# Designing a minibinder for an acidic site on a secreted protein

How does a small helical protein hold on to a surface crowded with carboxylates? This site, on a secreted protein, is mostly loop, with aspartates and glutamates surrounding a few nonpolar side chains. A binder must cover the nonpolar parts while compensating any charged groups it pulls away from water.

Target sequence: MSDVRHVLVLPDRDAAEEAAEALGERFGVDEEPRLVRDALAGEDDAEDAQWLVVLRDEAAVLDPRELDEFAGEWDGWREEP

Starting binder, 68 residues: SWRKTLAIYRRYLAAQQERLRRGEDRAEIREELKVLLRRLFRLAAQNRAFRHSEDYREFRRAIKRAAA

Predicted complex (target, then binder):
């Protein structure tokens, strides 16, 4: 049984926080999405860093196409496995 | 193509780095670099090959170093 994860890549922390909240409202996700700063070596400034919204979809009920469109609403993308 | 757009962004970054060397207004230059970073992110969102490239990661890093 594989672990289904979705990763949305967003342009800043504010976008990531707003998107995570909207995921719960729109998709009814039980587990709170994890926010991860995607910093490269030497990147110290969190405010303008690329941010990840990581959510688990163990029941595989979330539609990847809908998540692609959702990420686009925040000027981001969904990372493919 | 994203390569042509990236070349434009590279020239823009070089111009901001020159302003920094001349001791021009850091706060203003940082704002210009934030705009550039957002434009770079949009380019990555539109171009799958670019978002996974070392070119993208290296340029992100270069902008952040200049803005530090």
């Amino acid at each position: 049984m594989s672990d289904v994860r979705h990763v949305l890549v967003l342009p800043d922390r504010d976008a990531a926080e707003e998107a995570a909240e909207a995921l719960g409202e729109r998709f009814g996700v039980d587990e709170e999405p994890r926010l991860v700063r995607d910093a490269l070596a030497g990147e110290d400034d969190a405010e303008d860093a690329q941010w990840l919204v990581v959510l688990r979809d163990e029941a595989a009920v979330l539609d990847p196409r809908e998540l692609d469109e959702f990420a686009g609403e925040w000027d981001g993308w969904r990372e493919e496995p | 193509s994203w390569r042509k757009t990236l070349a434009i962004y590279r020239r823009y970054l070089a111009a901001q780095q020159e302003r920094l060397r001349r001791g021009e207004d850091r706060a203003e230059i940082r704002e210009e670099l934030k705009v550039l970073l957002r434009r770079l992110f949009r380019l990555a969102a539109q171009n799958r090959a670019f978002r996974h490239s070392e070119d993208y990661r290296e340029f992100r890093r270069a902008i952040k170093r200049a803005a530090a």

The structures here are computed, as is every verdict on whether binding rises, falls or holds steady; nothing is measured. Each step makes replacements in the parent, the best binder so far, which is initially the starting design.

## 1. What happens with K34R+F41M+R60Y?

Predicted affinity is lower, and the variant cannot be placed reliably on the target. In the parent, Lys34 touches target Asp48, Phe41 nestles among target Val9, Leu10, Pro11, Gln50, Gly76 and Trp77, and Arg60 forms a salt bridge with target Glu43. Losing the ring or the charge could each be costly.

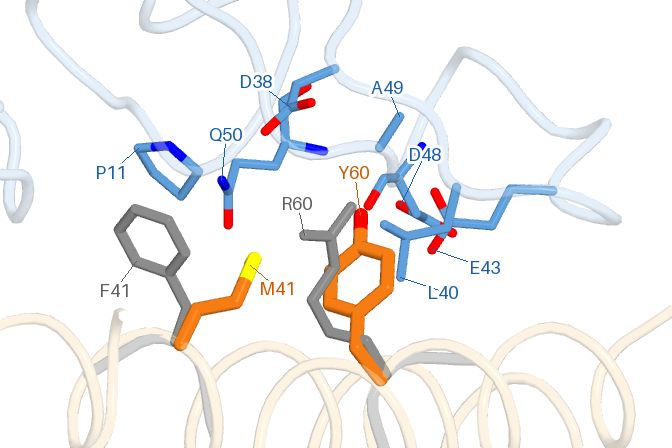
F41M and R60Y, overlaid on the parent's pose near target Pro11, Glu43 and Gln50, with old side chains gray, new ones orange and target residues blue. Each close-up shows one of several predicted models, with close polar atoms joined by dashes; the discussion ignores those that don't recur across predictions.

## 2. How does L37K+R60V+R61V fare?

It is predicted to impair binding, leaving the pose uncertain. Lysine might suit target Asp48, which the binder's Leu37 touches. However, both arginines lie against target Leu40, and short valines probably cannot match their reach.

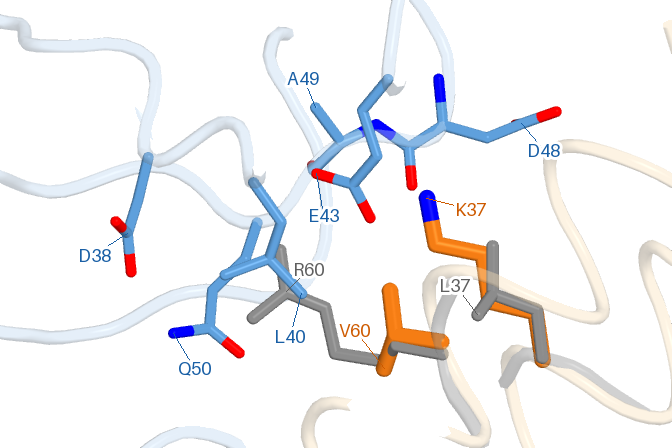
L37K and R60V, overlaid on the parent's pose near target Leu40, Glu43 and Asp48.

## 3. What does R42Y+R51D+Y56F do?

Predicted affinity drops, and no dependable complex emerges. The replacements remove the charge that pairs with target Asp75, put an acid where arginine meets target Trp77, and delete the hydroxyl that hydrogen-bonds to target Gln50. Any of these could contribute.

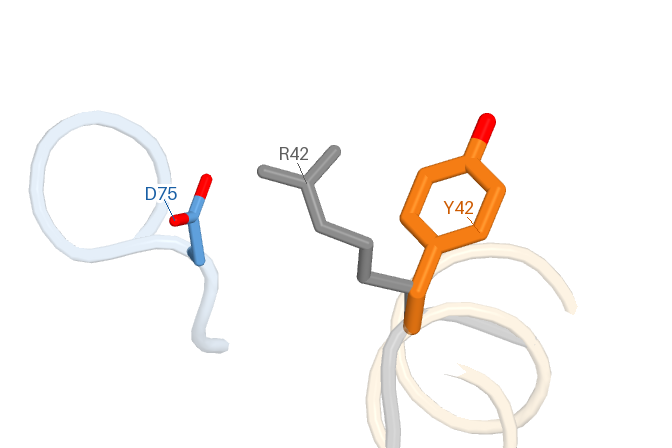
R42Y, overlaid on the parent's pose beside target Asp75.

## 4. What comes of F41Y+A44G+R61Q?

This set is predicted to impair binding, with the docking left unresolved. Tyrosine brings a hydroxyl into the largely nonpolar surroundings of the binder's Phe41. Glycine removes a methyl group that touches target Trp77 and may loosen the helix, while glutamine shortens the side chain against target Leu40.

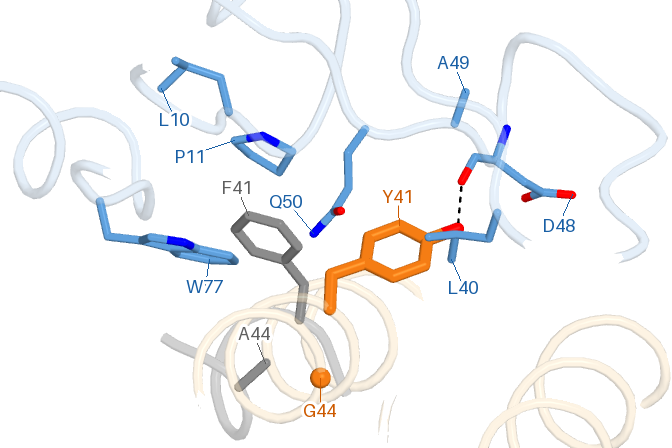
F41Y and A44G with target Pro11, Gln50 and Trp77.

## 5. What is the effect of R38E+F41Y+R48N?

Predicted affinity is lower, with no trustworthy pose. The binder's Arg38 and Arg48 form salt bridges with target Asp12 and Glu80, respectively. Glutamate reverses one charge and asparagine removes the other, so the tyrosine need not be the cause.

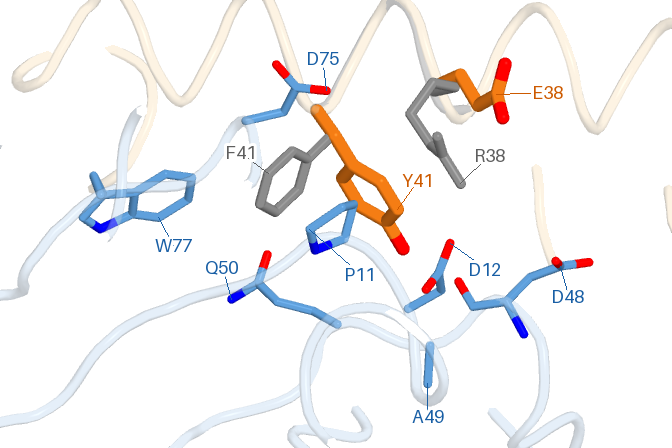
F41Y and R38E, overlaid on the parent's pose near target Pro11, Asp12 and Trp77.

## 6. Where does R42K+H52N+R61M lead?

It leads to lower predicted affinity and an unsettled pose. Lysine keeps the charge facing target Asp75, but asparagine may fall short of histidine's hydrogen bond to target Glu79. Methionine could still cover target Leu40, though it takes a positive charge away from an acidic site.

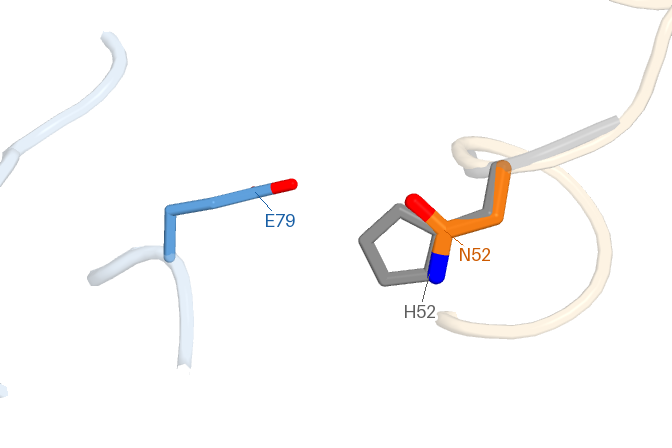
H52N, overlaid on the parent's pose beside target Glu79.

## 7. What about F41Y+R48L+K64L?

These replacements are predicted to impair binding, and the binder finds no convincing position. The leucines remove positive charges beside target Glu80 and Glu43. Every variant with Tyr41 has lost ground, but always with other replacements, so its own effect is unknown.

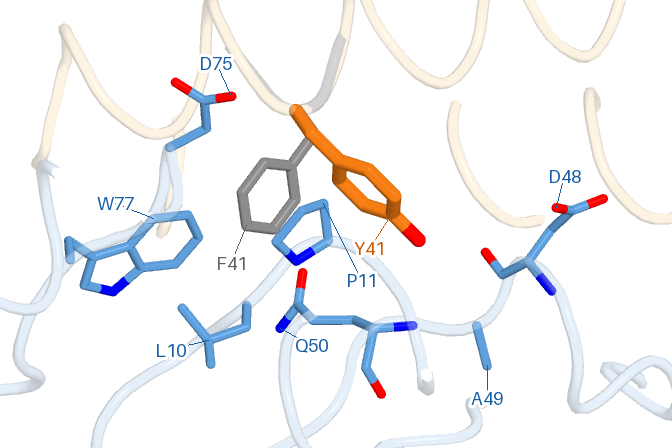
F41Y, overlaid on the parent's pose near target Pro11, Gln50 and Trp77.

## 8. How does F41T+A45V+R51F turn out?

Predicted affinity falls, and the complex is poorly defined. All three binder positions touch target Trp77 in the parent. Threonine offers much less surface than phenylalanine, valine may crowd a space that fits alanine, and the new ring at 51 lacks arginine's charge.

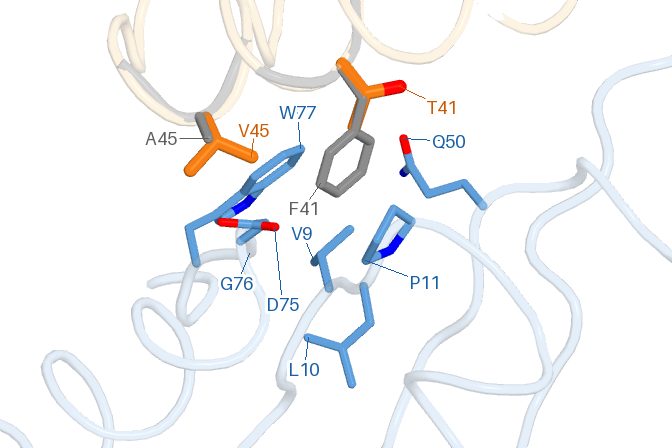
F41T and A45V, overlaid on the parent's pose near target Pro11, Gly76 and Trp77.

## 9. What does R60Y do alone?

It is predicted to impair binding, again without a reliable pose. The binder's Arg60 lies along target Leu40, hydrogen-bonds to target Gln50 and pairs with target Glu43. A rigid, neutral ring apparently substitutes poorly for that flexible, charged chain, which could also account for step 1.

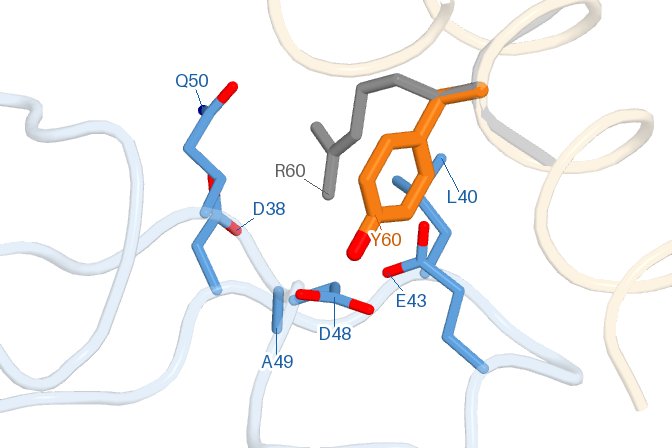
R60Y, overlaid on the parent's pose near target Leu40, Glu43 and Gln50.

## 10. What follows from R42K+R60N+A67R?

Predicted affinity is much higher, and this variant becomes the parent. Lys42 preserves the salt bridge to target Asp75, while Asn60 keeps only the contact with target Leu40. Where alanine had no steady partner, Arg67 forms salt bridges with target Glu47 and Asp48. That new anchor is a plausible source of the gain, although it is not tested alone.

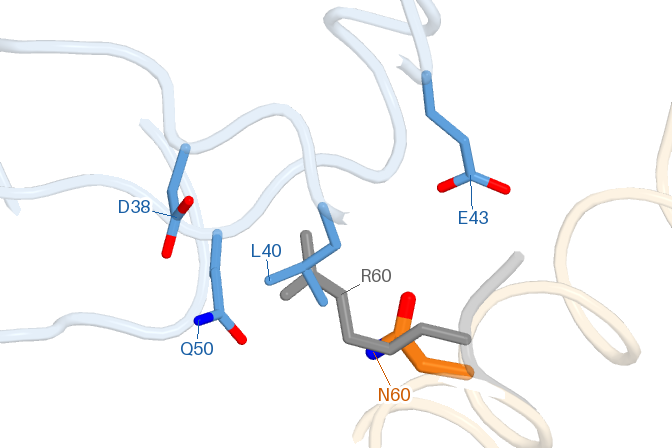
R60N with target Leu40, Glu43 and Gln50.

## 11. How does R38K+A44S+R67N compare?

Predicted affinity is far lower, and the pose becomes doubtful. Asparagine cannot keep Arg67's salt bridges to target Glu47 and Asp48. Lysine may not span target Asp12 and Asp75 as the parent's Arg38 does, and serine puts a polar group against target Trp77.

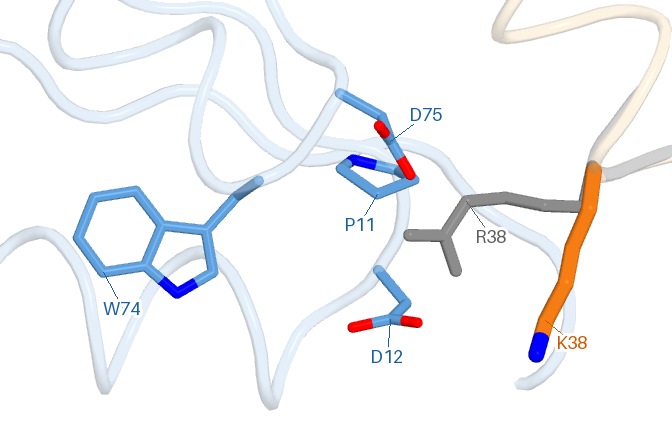
R38K, overlaid on the parent's pose near target Pro11, Asp12 and Asp75.

## 12. What does F41I change?

This single replacement is predicted to impair binding severely, leaving no credible docking. Isoleucine is also hydrophobic, so that property alone seems insufficient. The binder's flat phenyl ring probably fits the space around target Pro11, Gly76 and Trp77 in a way a branched chain cannot.

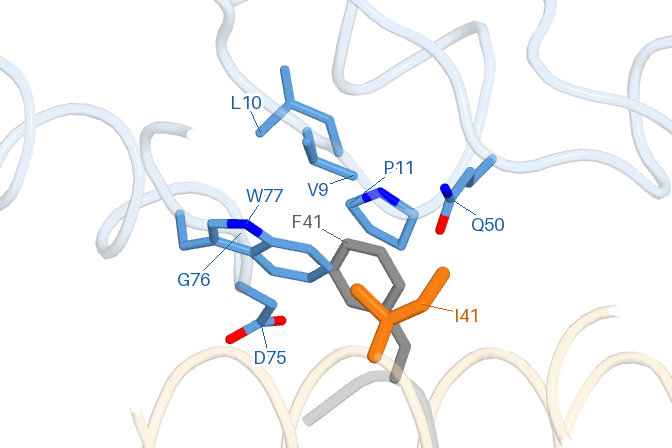
F41I with target Val9, Pro11, Gly76 and Trp77.

## 13. What is the result of K64L?

Predicted affinity is lower. The binder's Lys64 touches target Asp48 and forms a salt bridge with target Glu43, whereas leucine touches only target Ala41. The binder's Arg67 gains a salt bridge to target Asp45, apparently too little compensation. Either lost charge or leucine's shape could be responsible.

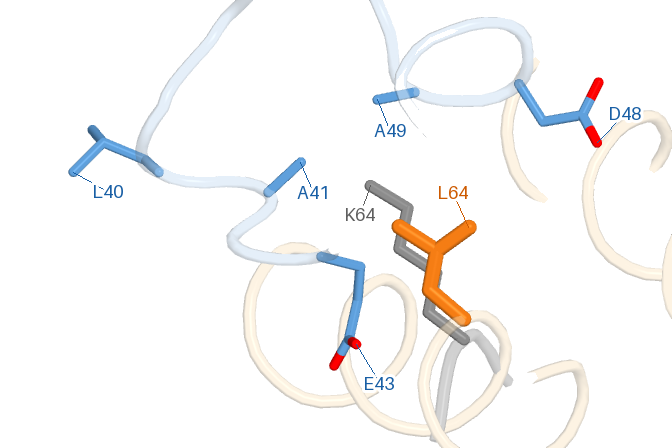
K64L with target Ala41, Glu43 and Asp48.

## 14. What happens with L37D+R57K+R61V?

The combination is predicted to impair binding sharply, and its placement is unclear. Aspartate at 37 would face target Asp48, inviting repulsion, and valine probably loses Arg61's reach to target Ala41 and Glu43. The parent's Arg57 only grazes target Ala41, so lysine there seems a less likely cause.

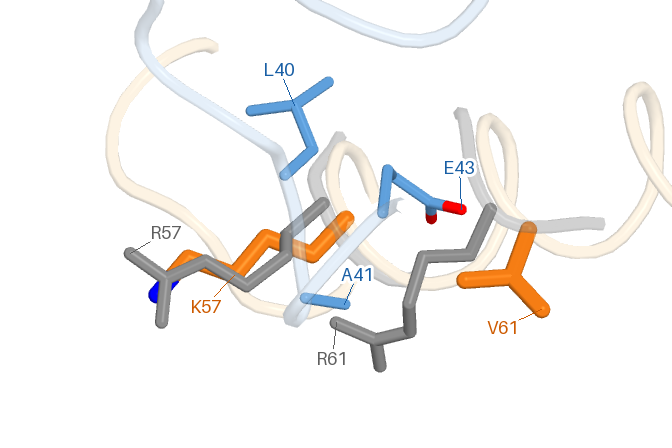
R61V and R57K with target Leu40, Ala41 and Glu43.

## 15. How does R38H fare?

It is predicted to improve binding and is carried forward. Histidine keeps the contact with target Pro11 but trades salt bridges to target Asp12 and Asp75 for a hydrogen bond to Asp75. The contacts alone do not explain the gain, though a compact polar ring may sit more comfortably beside the proline.

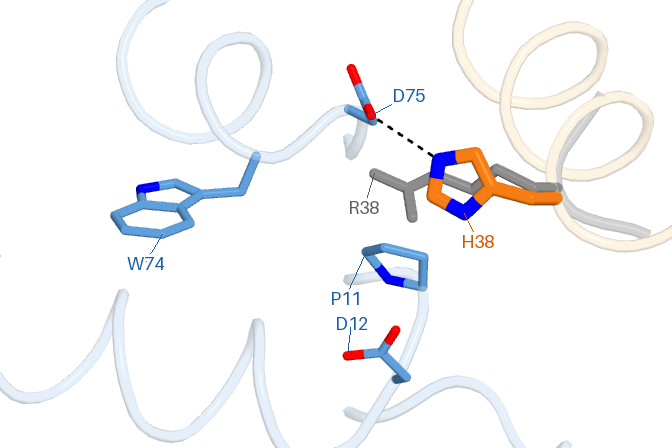
R38H with target Pro11, Asp12 and Asp75.

## 16. What does L37H+H38Y+H52R bring?

Predicted affinity is much lower, with no well-defined complex. The parent's His38 and His52 hydrogen-bond to target Asp75 and Glu79, and longer side chains may overshoot those partners. Histidine also replaces the leucine beside target Asp48, so the cause remains open.

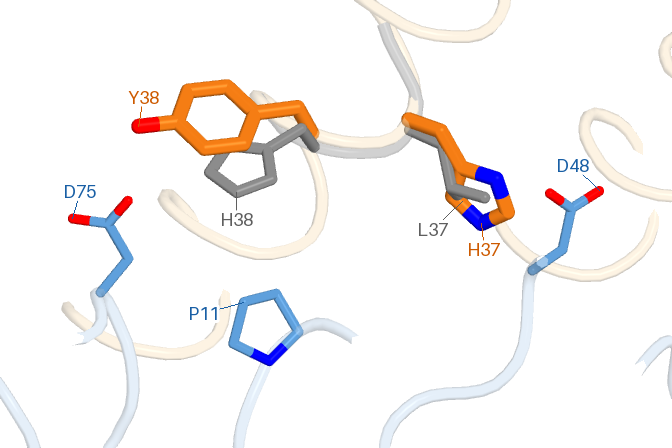
H38Y and L37H, overlaid on the parent's pose near target Pro11, Asp48 and Asp75.

## 17. What comes of L37Y+N60R+K64A?

Predicted affinity is higher, making this the new parent. Tyr37 leaves target Asp48 to rest against target Pro11 and hydrogen-bond to its backbone. The restored Arg60 regains target Glu43 and Gln50 and hydrogen-bonds to the backbone of target Asp38. Ala64 touches target Glu43 instead of Asp48, perhaps leaving room for the arginine.

Nearby, the binder's His38 switches from target Asp75 to Asp12, and its Arg57 and Arg61 settle against target Leu40. No single replacement can take the credit.

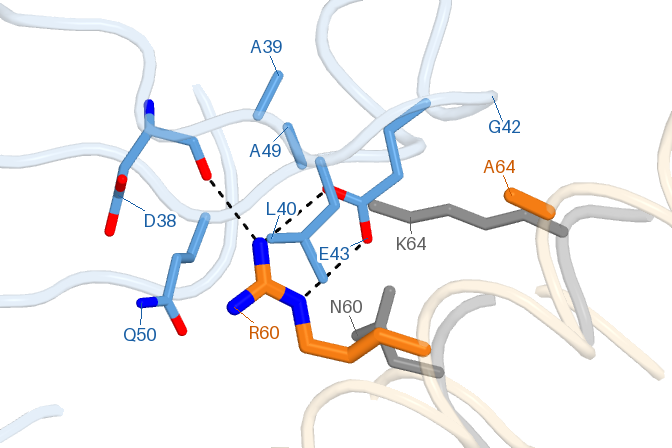
N60R and K64A with target Asp38, Leu40, Glu43 and Gln50.

## 18. What is the effect of R51I?

It is predicted to impair binding greatly. Isoleucine still touches target Trp77, but the binder's neighbouring His52 loses its hydrogen bond to target Glu79. Arginine may help hold this short helix in place, and its charge may favor both the indole ring and the surrounding acids.

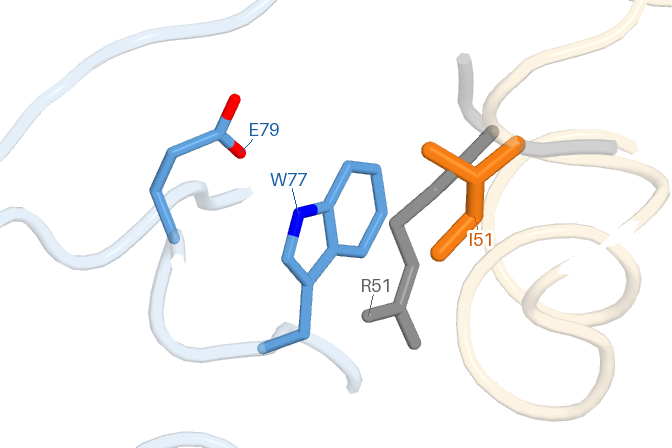
R51I with target Trp77 and Glu79.

## What does this target want from a binder?

The best design comes from step 17 and carries L37Y+R38H+R42K+K64A+A67R relative to the start. Its predicted affinity is far higher, and its interface is modelled with confidence.

Final binder: SWRKTLAIYRRYLAAQQERLRRGEDRAEIREELKVLYHRLFKLAAQNRAFRHSEDYREFRRAIARARA

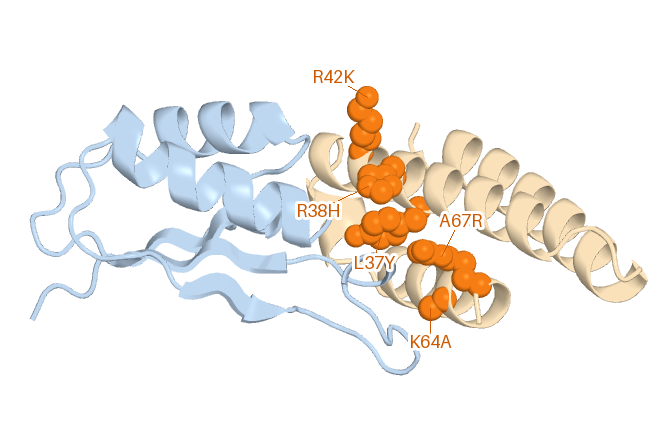
The final complex, with the target pale blue, the binder pale orange and side chains that differ from the start as orange spheres.

The predictions favor a binder centred on Phe41, whose ring fits among target Val9, Leu10, Pro11 and Trp77. Small Ala44 and Ala45 and a long, charged Arg51 also cover the target tryptophan. Against target Pro11, the favored design has polar rings, Tyr37 and His38, that combine packing with hydrogen bonding.

Around this centre, the binder's Arg48 pairs with target Glu80, Arg60 with Glu43, and Arg67 with Glu47 and Asp48. Its His52 and Tyr56 hydrogen-bond to target Glu79 and Gln50, while Lys42 touches target Asp75 and Arg57 and Arg61 lie against target Leu40. Positive charge is not needed everywhere, as the binder's His38 and Ala64 show.

The clearest things to avoid, each tested alone, are isoleucine at binder position 41 or 51, tyrosine at 60 and leucine at 64. Added acids also appear unfavorable, although they are tested only alongside other replacements.